The target is shikimate kinase from Planctomycetaceae.

Target sequence (possibly one domain of the protein): MKISLIGYRGTGKTTIGAKLAEDLHLGFIDADQLLQERAGRKISEIFATDGEPVFRQLEADLIHELANSKESFVLSTGGGVILRPENRAALQSAGPVVWLKATPRTICTRLKLDSATAHQRPALLAETKPDHTPEEQMLYEVTTLLARREPFYQETASFDVTTDERDETQIVREILEKLVDLKIQSHR

Starting binder: MSIREVVRNWRPGHRELPGPPPLREAQRHLNVTIRRWLFEGTASLEELRAAQRRFEEVRRRYQ

Predicted complex (target, then binder):
Amino acid sequence: MKISLIGYRGTGKTTIGAKLAEDLHLGFIDADQLLQERAGRKISEIFATDGEPVFRQLEADLIHELANSKESFVLSTGGGVILRPENRAALQSAGPVVWLKATPRTICTRLKLDSATAHQRPALLAETKPDHTPEEQMLYEVTTLLARREPFYQETASFDVTTDERDETQIVREILEKLVDLKIQSHR
Amino acid sequence: MSIREVVRNWRPGHRELPGPPPLREAQRHLNVTIRRWLFEGTASLEELRAAQRRFEEVRRRYQ
């Protein structure tokens, strides 16, 4: 059984996932990190050289392998993993899927902190609004893309947990409680 | 590297649970009971509910 975390970038999937794995005495895998390690390249470099369709295929191949593994672990996934229906099905078949949520403003705040670490990502929208400051443009992009992805997060998830302005220990505790409730409801 | 090797190579951060010692112990016991319930089939629902009640009781003492 895998416990998979889905959600937009900047919702804390890797940090929360690692803590959840530690608390349950499970292994932890960050799918984006593993993909980069196997490819020998950053995801941004794969996009720049080979394009998004090549990256999405590498991601799908890895998700299929992870979902079919006999090992139990907590899995942190990329923010766009849910774009492919086969990835959604694979994650759901492997175990509970937890959607970590945050508001676009919270996401933007967290992404600004990450941009100081040279983790540059490709532009998410082709157009810019000429009257936007850089901050307003980022909020517009996050809001727009999150809204497009939200139906897939909601469809894929077993349950969701909001992460805005919350201590990570409290978030992990809520995940654990909901995992218990989910199994009780399964009539096993 | 195989998925089995990746899982085996991951080192947990070894972070202390927050709070005073009785709260940390109650939370640790609850987490172990949850793992036994979810993955191992070695905990009963009664054991799990008891661990949940104990954690809530201890937590209230420190709020």

All structures and binding outcomes here are computed predictions, not measurements.

Problem: The starting binder is the first parent sequence. Its loop residue P18 rests against target T169. How would binding shift with P18→S?

Solution: It is predicted to stay about the same, so the parent sequence stands. Serine only grazes T169, while binder G13 and R15 gain contacts with target E22, which may compensate.

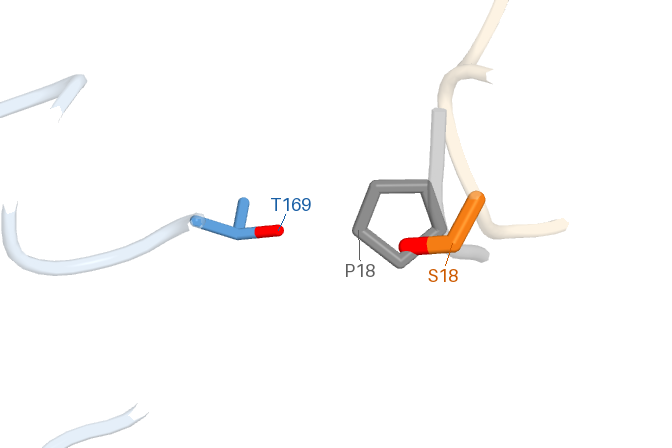
P18→S near target T169, with the old side chain gray, the new one orange and target residues blue. In every panel, a dashed line is a polar contact in that particular model; the text goes by what most predictions agree on, which may be fewer bonds.

Problem: Binder R35, in helix 2, lies against target L24 and H25 and hydrogen-bonds to the backbone of both. Does R35→K outperform the parent sequence?

Solution: No, predicted binding is on par, and the change is dropped. Lysine keeps both packing contacts and the bond to H25, and binder R15 gains a salt bridge to target D23. Either long, basic side chain seems to serve.

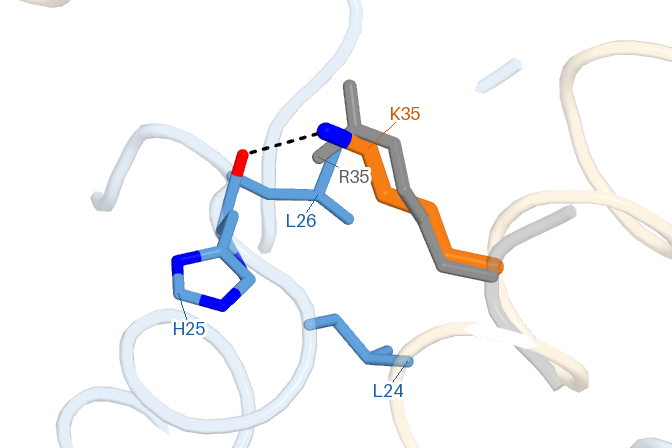
R35→K with target L24, H25 and L26.

Problem: Binder H14, in the loop, brushes target E22, while F39, in helix 2, nestles against target M1, I3, L26 and S72. Where does H14→M/F39→W land relative to the parent sequence?

Solution: Far below it in predicted binding, and the pair is discarded. The variant cannot be placed reliably on the target. Tryptophan may be too bulky for this largely hydrophobic site, but the two effects cannot be separated.

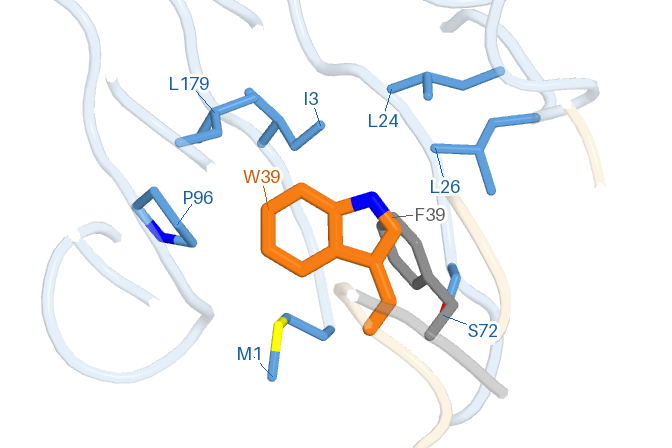
F39→W among target M1, I3, L26, S72 and neighbors.

Problem: Binder G13, in the loop, skims target E22, and L45, in helix 3, leans on target I184. What is the expected affinity change for G13→I/L45→P?

Solution: None to speak of is predicted, so the parent sequence stays. Isoleucine also just skims E22, and proline makes no lasting target contact. Either the I184 contact is dispensable or the changes offset each other.

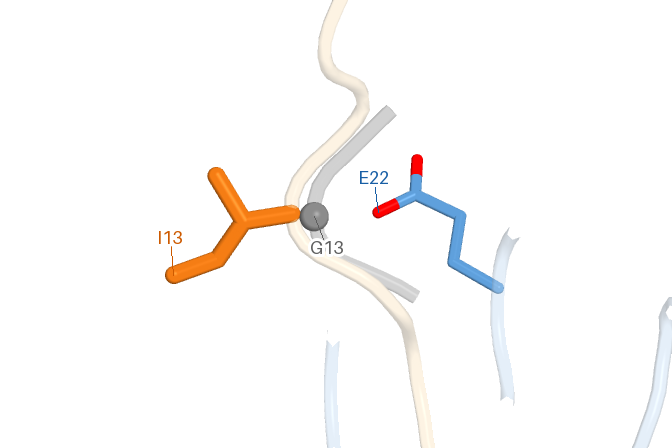
G13→I beside target E22.

Problem: Binder L38, in helix 2, presses on target L179 and K183, while R59, in helix 3, sits near the similarly charged target R173. How would binding shift with L38→K/R59→Y?

Solution: It is predicted to weaken greatly, and neither change is kept. No dependable binding arrangement emerges. A positive charge between a leucine and another lysine could outweigh any relief of repulsion at R173, though tyrosine may contribute to the loss.

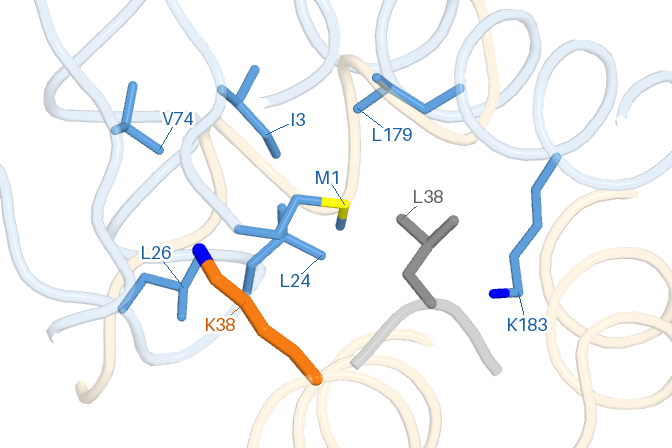
L38→K, laid onto the earlier design's pose, with target L179, K183 and neighbors.

Problem: Binder W37, in helix 2, covers target V180, K183 and I184. Does W37→Y outperform the parent sequence?

Solution: Yes, it is predicted to bind better and becomes the parent sequence. Tyrosine keeps K183 and I184 but gives up V180. The smaller ring may sit more comfortably on this target helix, though the contacts alone do not explain the gain.

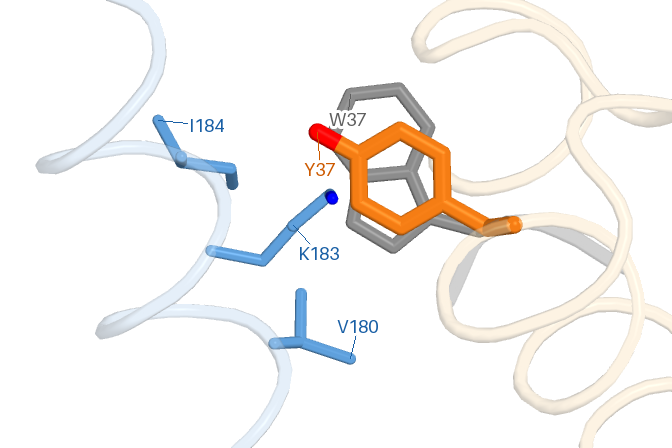
W37→Y against target V180, K183 and I184.

Problem: Binder V7, in helix 1, meets target strand residues I29 and F73. Where does V7→F land relative to the parent sequence?

Solution: Below it in predicted binding, so valine stays. Phenylalanine leaves both partners and only brushes target F28. Binder I3, R4 and W10 also lose target F73, E71 and A18, respectively, suggesting that the larger side chain dislodges helix 1.

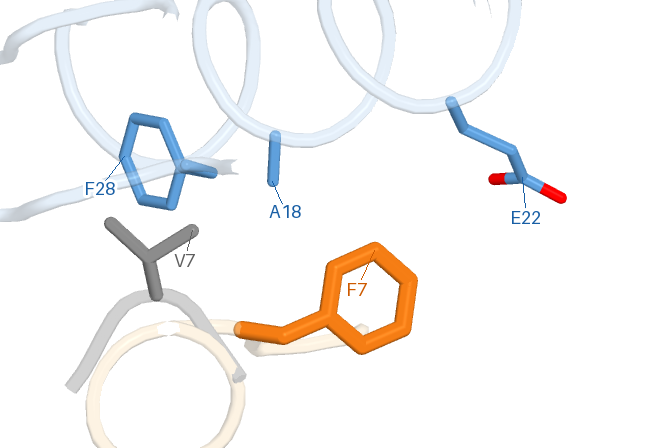
V7→F near target A18, E22 and F28, with the old binder laid onto the new pose.

Problem: Binder R4, in helix 1, touches target E71, and L38 sits against target L179 and K183. What is the expected affinity change for R4→A/L38→G?

Solution: A decrease is predicted, and the pair is set aside. Alanine still reaches E71, but glycine loses both partners and just grazes target M1. Binder Y37 and L45 release target I184, despite new contacts elsewhere. Glycine, which removes hydrophobic bulk and tends to loosen helices, is the likelier cause.

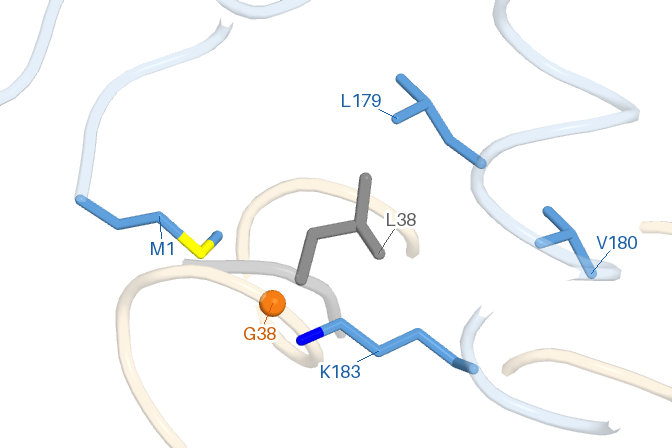
L38→G with target M1, L179, V180 and K183.

Problem: Binder W10, in the loop, spans target A18, A21, E22, G27 and F28, while Y37 lies on target K183 and I184. How would binding shift with W10→Y/Y37→K?

Solution: It would likely weaken by prediction, so the parent sequence holds. Y10 reaches only G27 and F28, and K37 only K183. Binder helix 3 gains contacts, but R35 loses target L24 and L38 loses target L179. Reduced aromatic coverage at either position could be responsible.

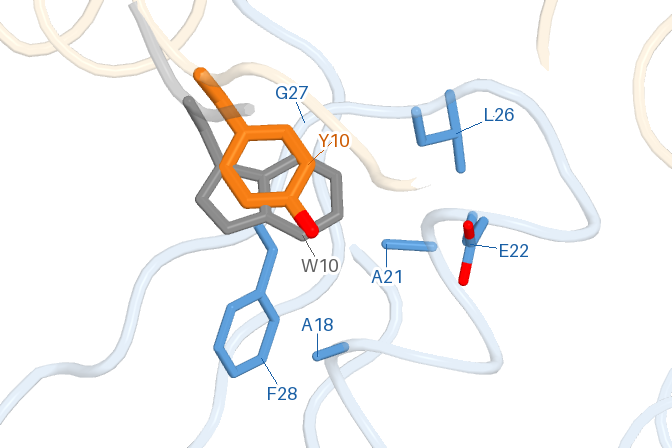
W10→Y with target A18, A21, E22, L26, G27 and F28.

Problem: Binder I3, in helix 1, fits against target E65, L66, S69 and F73, and loop residue R15 touches target K19. Does I3→Y/R15→H outperform the parent sequence?

Solution: No, it is predicted to underperform and is dropped. Histidine keeps K19 and adds a backbone hydrogen bond to target E22. Tyrosine loses F73, while binder R4 and V6 lose target E71 and I29. These losses cluster in helix 1, hinting that tyrosine is too large, although neither change is tested alone.

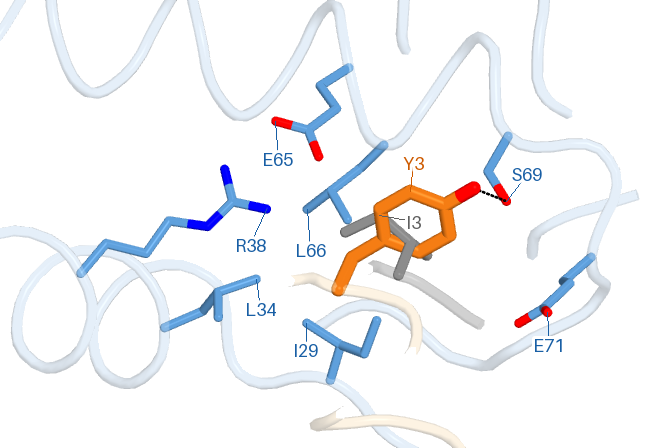
I3→Y with target E65, L66, S69 and neighbors.

Problem: Binder R4 rests on E71 in a target loop. Where does R4→K land relative to the parent sequence?

Solution: On par in predicted binding, so arginine remains. Lysine keeps the contact and the charge, and apparently nothing here requires arginine's guanidinium group.

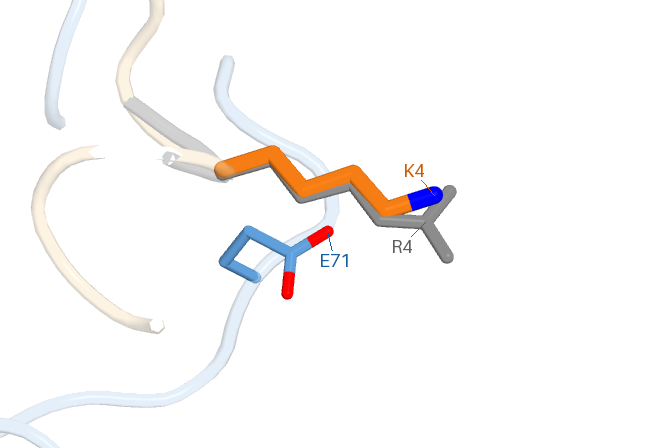
R4→K beside target E71.

Problem: Binder L45, in helix 3, touches target I184. What is the expected affinity change for L45→Y?

Solution: A decrease is predicted, and leucine stays. Tyrosine still meets I184, so the contacts do not explain the result. Since the earlier proline variant held level without that contact, accommodating the large ring may be the difficulty.

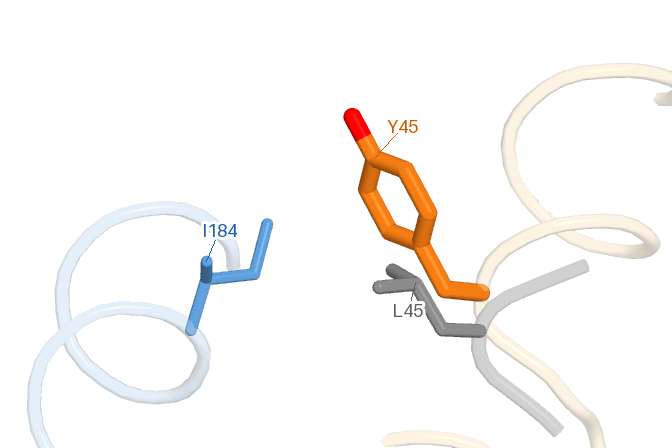
L45→Y against target I184.

Problem: Binder W10 covers the target patch of A18, A21, E22, G27 and F28, while R49, in helix 3, grazes target I184. How would binding shift with W10→Q/R49→L?

Solution: It is predicted to weaken, and neither change carries forward. Glutamine hydrogen-bonds to the F28 backbone but packs against F28 alone, and leucine has no stable target partner. Binder P12 loses target E22, and Y37 loses I184. As with W10→Y, losing tryptophan's broad face is a plausible cause, though both variants carry a second change.

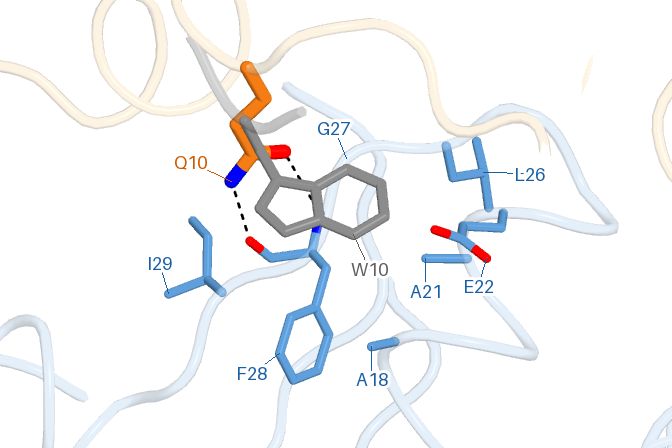
W10→Q with target A18, A21, E22, F28 and neighbors.

Problem: In the binder loop, R11 makes no lasting target contact and G13 skims target E22. Does R11→K/G13→V outperform the parent sequence?

Solution: Yes, predicted binding improves, making this the parent sequence. Lysine stays clear of the target and valine only skims E22, so contacts offer no explanation. Replacing glycine may stiffen the loop, although G13→I brought no net gain alongside L45→P.

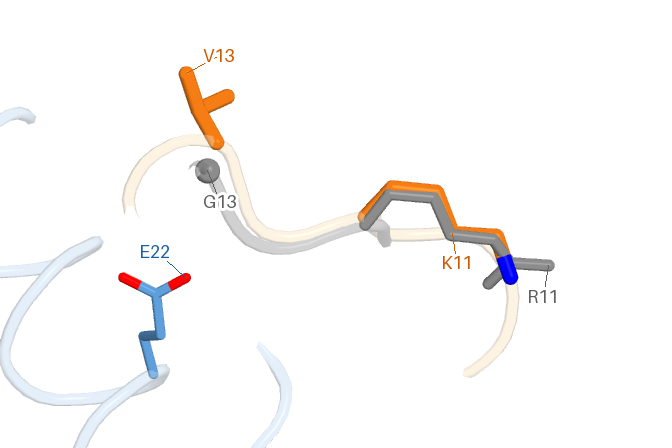
R11→K/G13→V near target E22.

Problem: Binder R4 touches target E71, while K11, in the loop, has no regular target partner. Where does R4→A/K11→R land relative to the parent sequence?

Solution: On par in predicted binding, so the parent sequence stands. Alanine keeps E71, and arginine makes no lasting contact. Unless the changes cancel, this points to V13 for the preceding gain and to G38 for the loss with R4→A/L38→G.

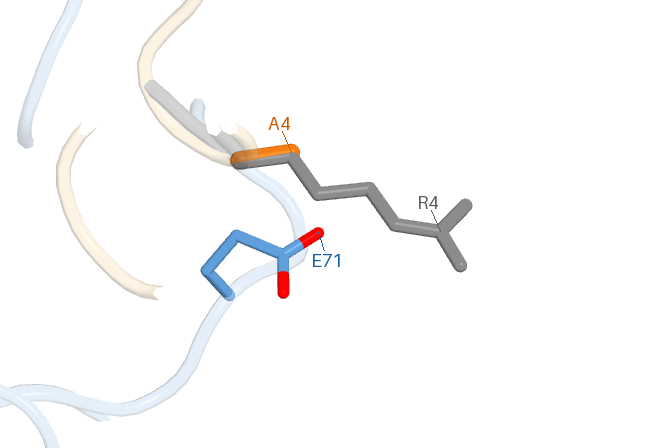
R4→A beside target E71.

The best design carries R11→K/G13→V/W37→Y. It has a confidently modelled interface and is predicted to bind far better than the starting binder.

Final binder: MSIREVVRNWKPVHRELPGPPPLREAQRHLNVTIRRYLFEGTASLEELRAAQRRFEEVRRRYQ

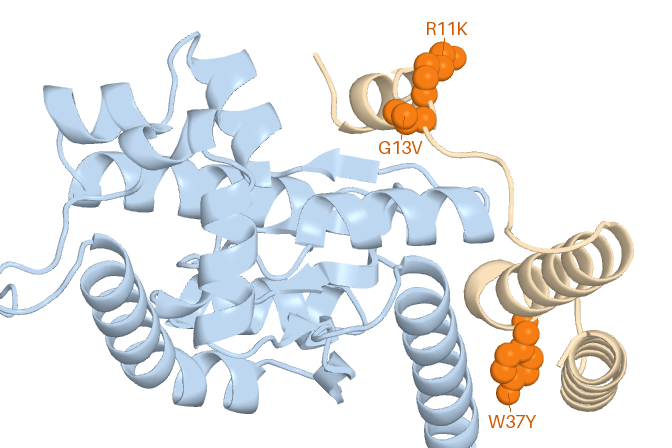
The final complex, with the target pale blue, the binder pale orange and side chains that differ from the start as orange spheres.

For this target, the predictions favor hydrophobic side chains sized to their sites. Binder I3 and V7 suit the patch around target I29, L66 and F73, and W10 spreads across target A18, A21, E22, G27 and F28. In helix 2, L38 meets target L179 and K183, F39 covers target M1, I3 and L26, and tyrosine is preferred to tryptophan at position 37, against target K183 and I184. Arginine or lysine at binder position 35 can hydrogen-bond to the target backbone at H25. Binder positions 4, 11 and 18 appear tolerant, and valine at 13 may help by steadying the loop.

The predictions disfavor phenylalanine at binder position 7 and tyrosine at 45. Less certainly, because the changes come in pairs, they also argue against larger residues at 3 and 39, smaller ones at 10, lysine at 37, and lysine or glycine at 38.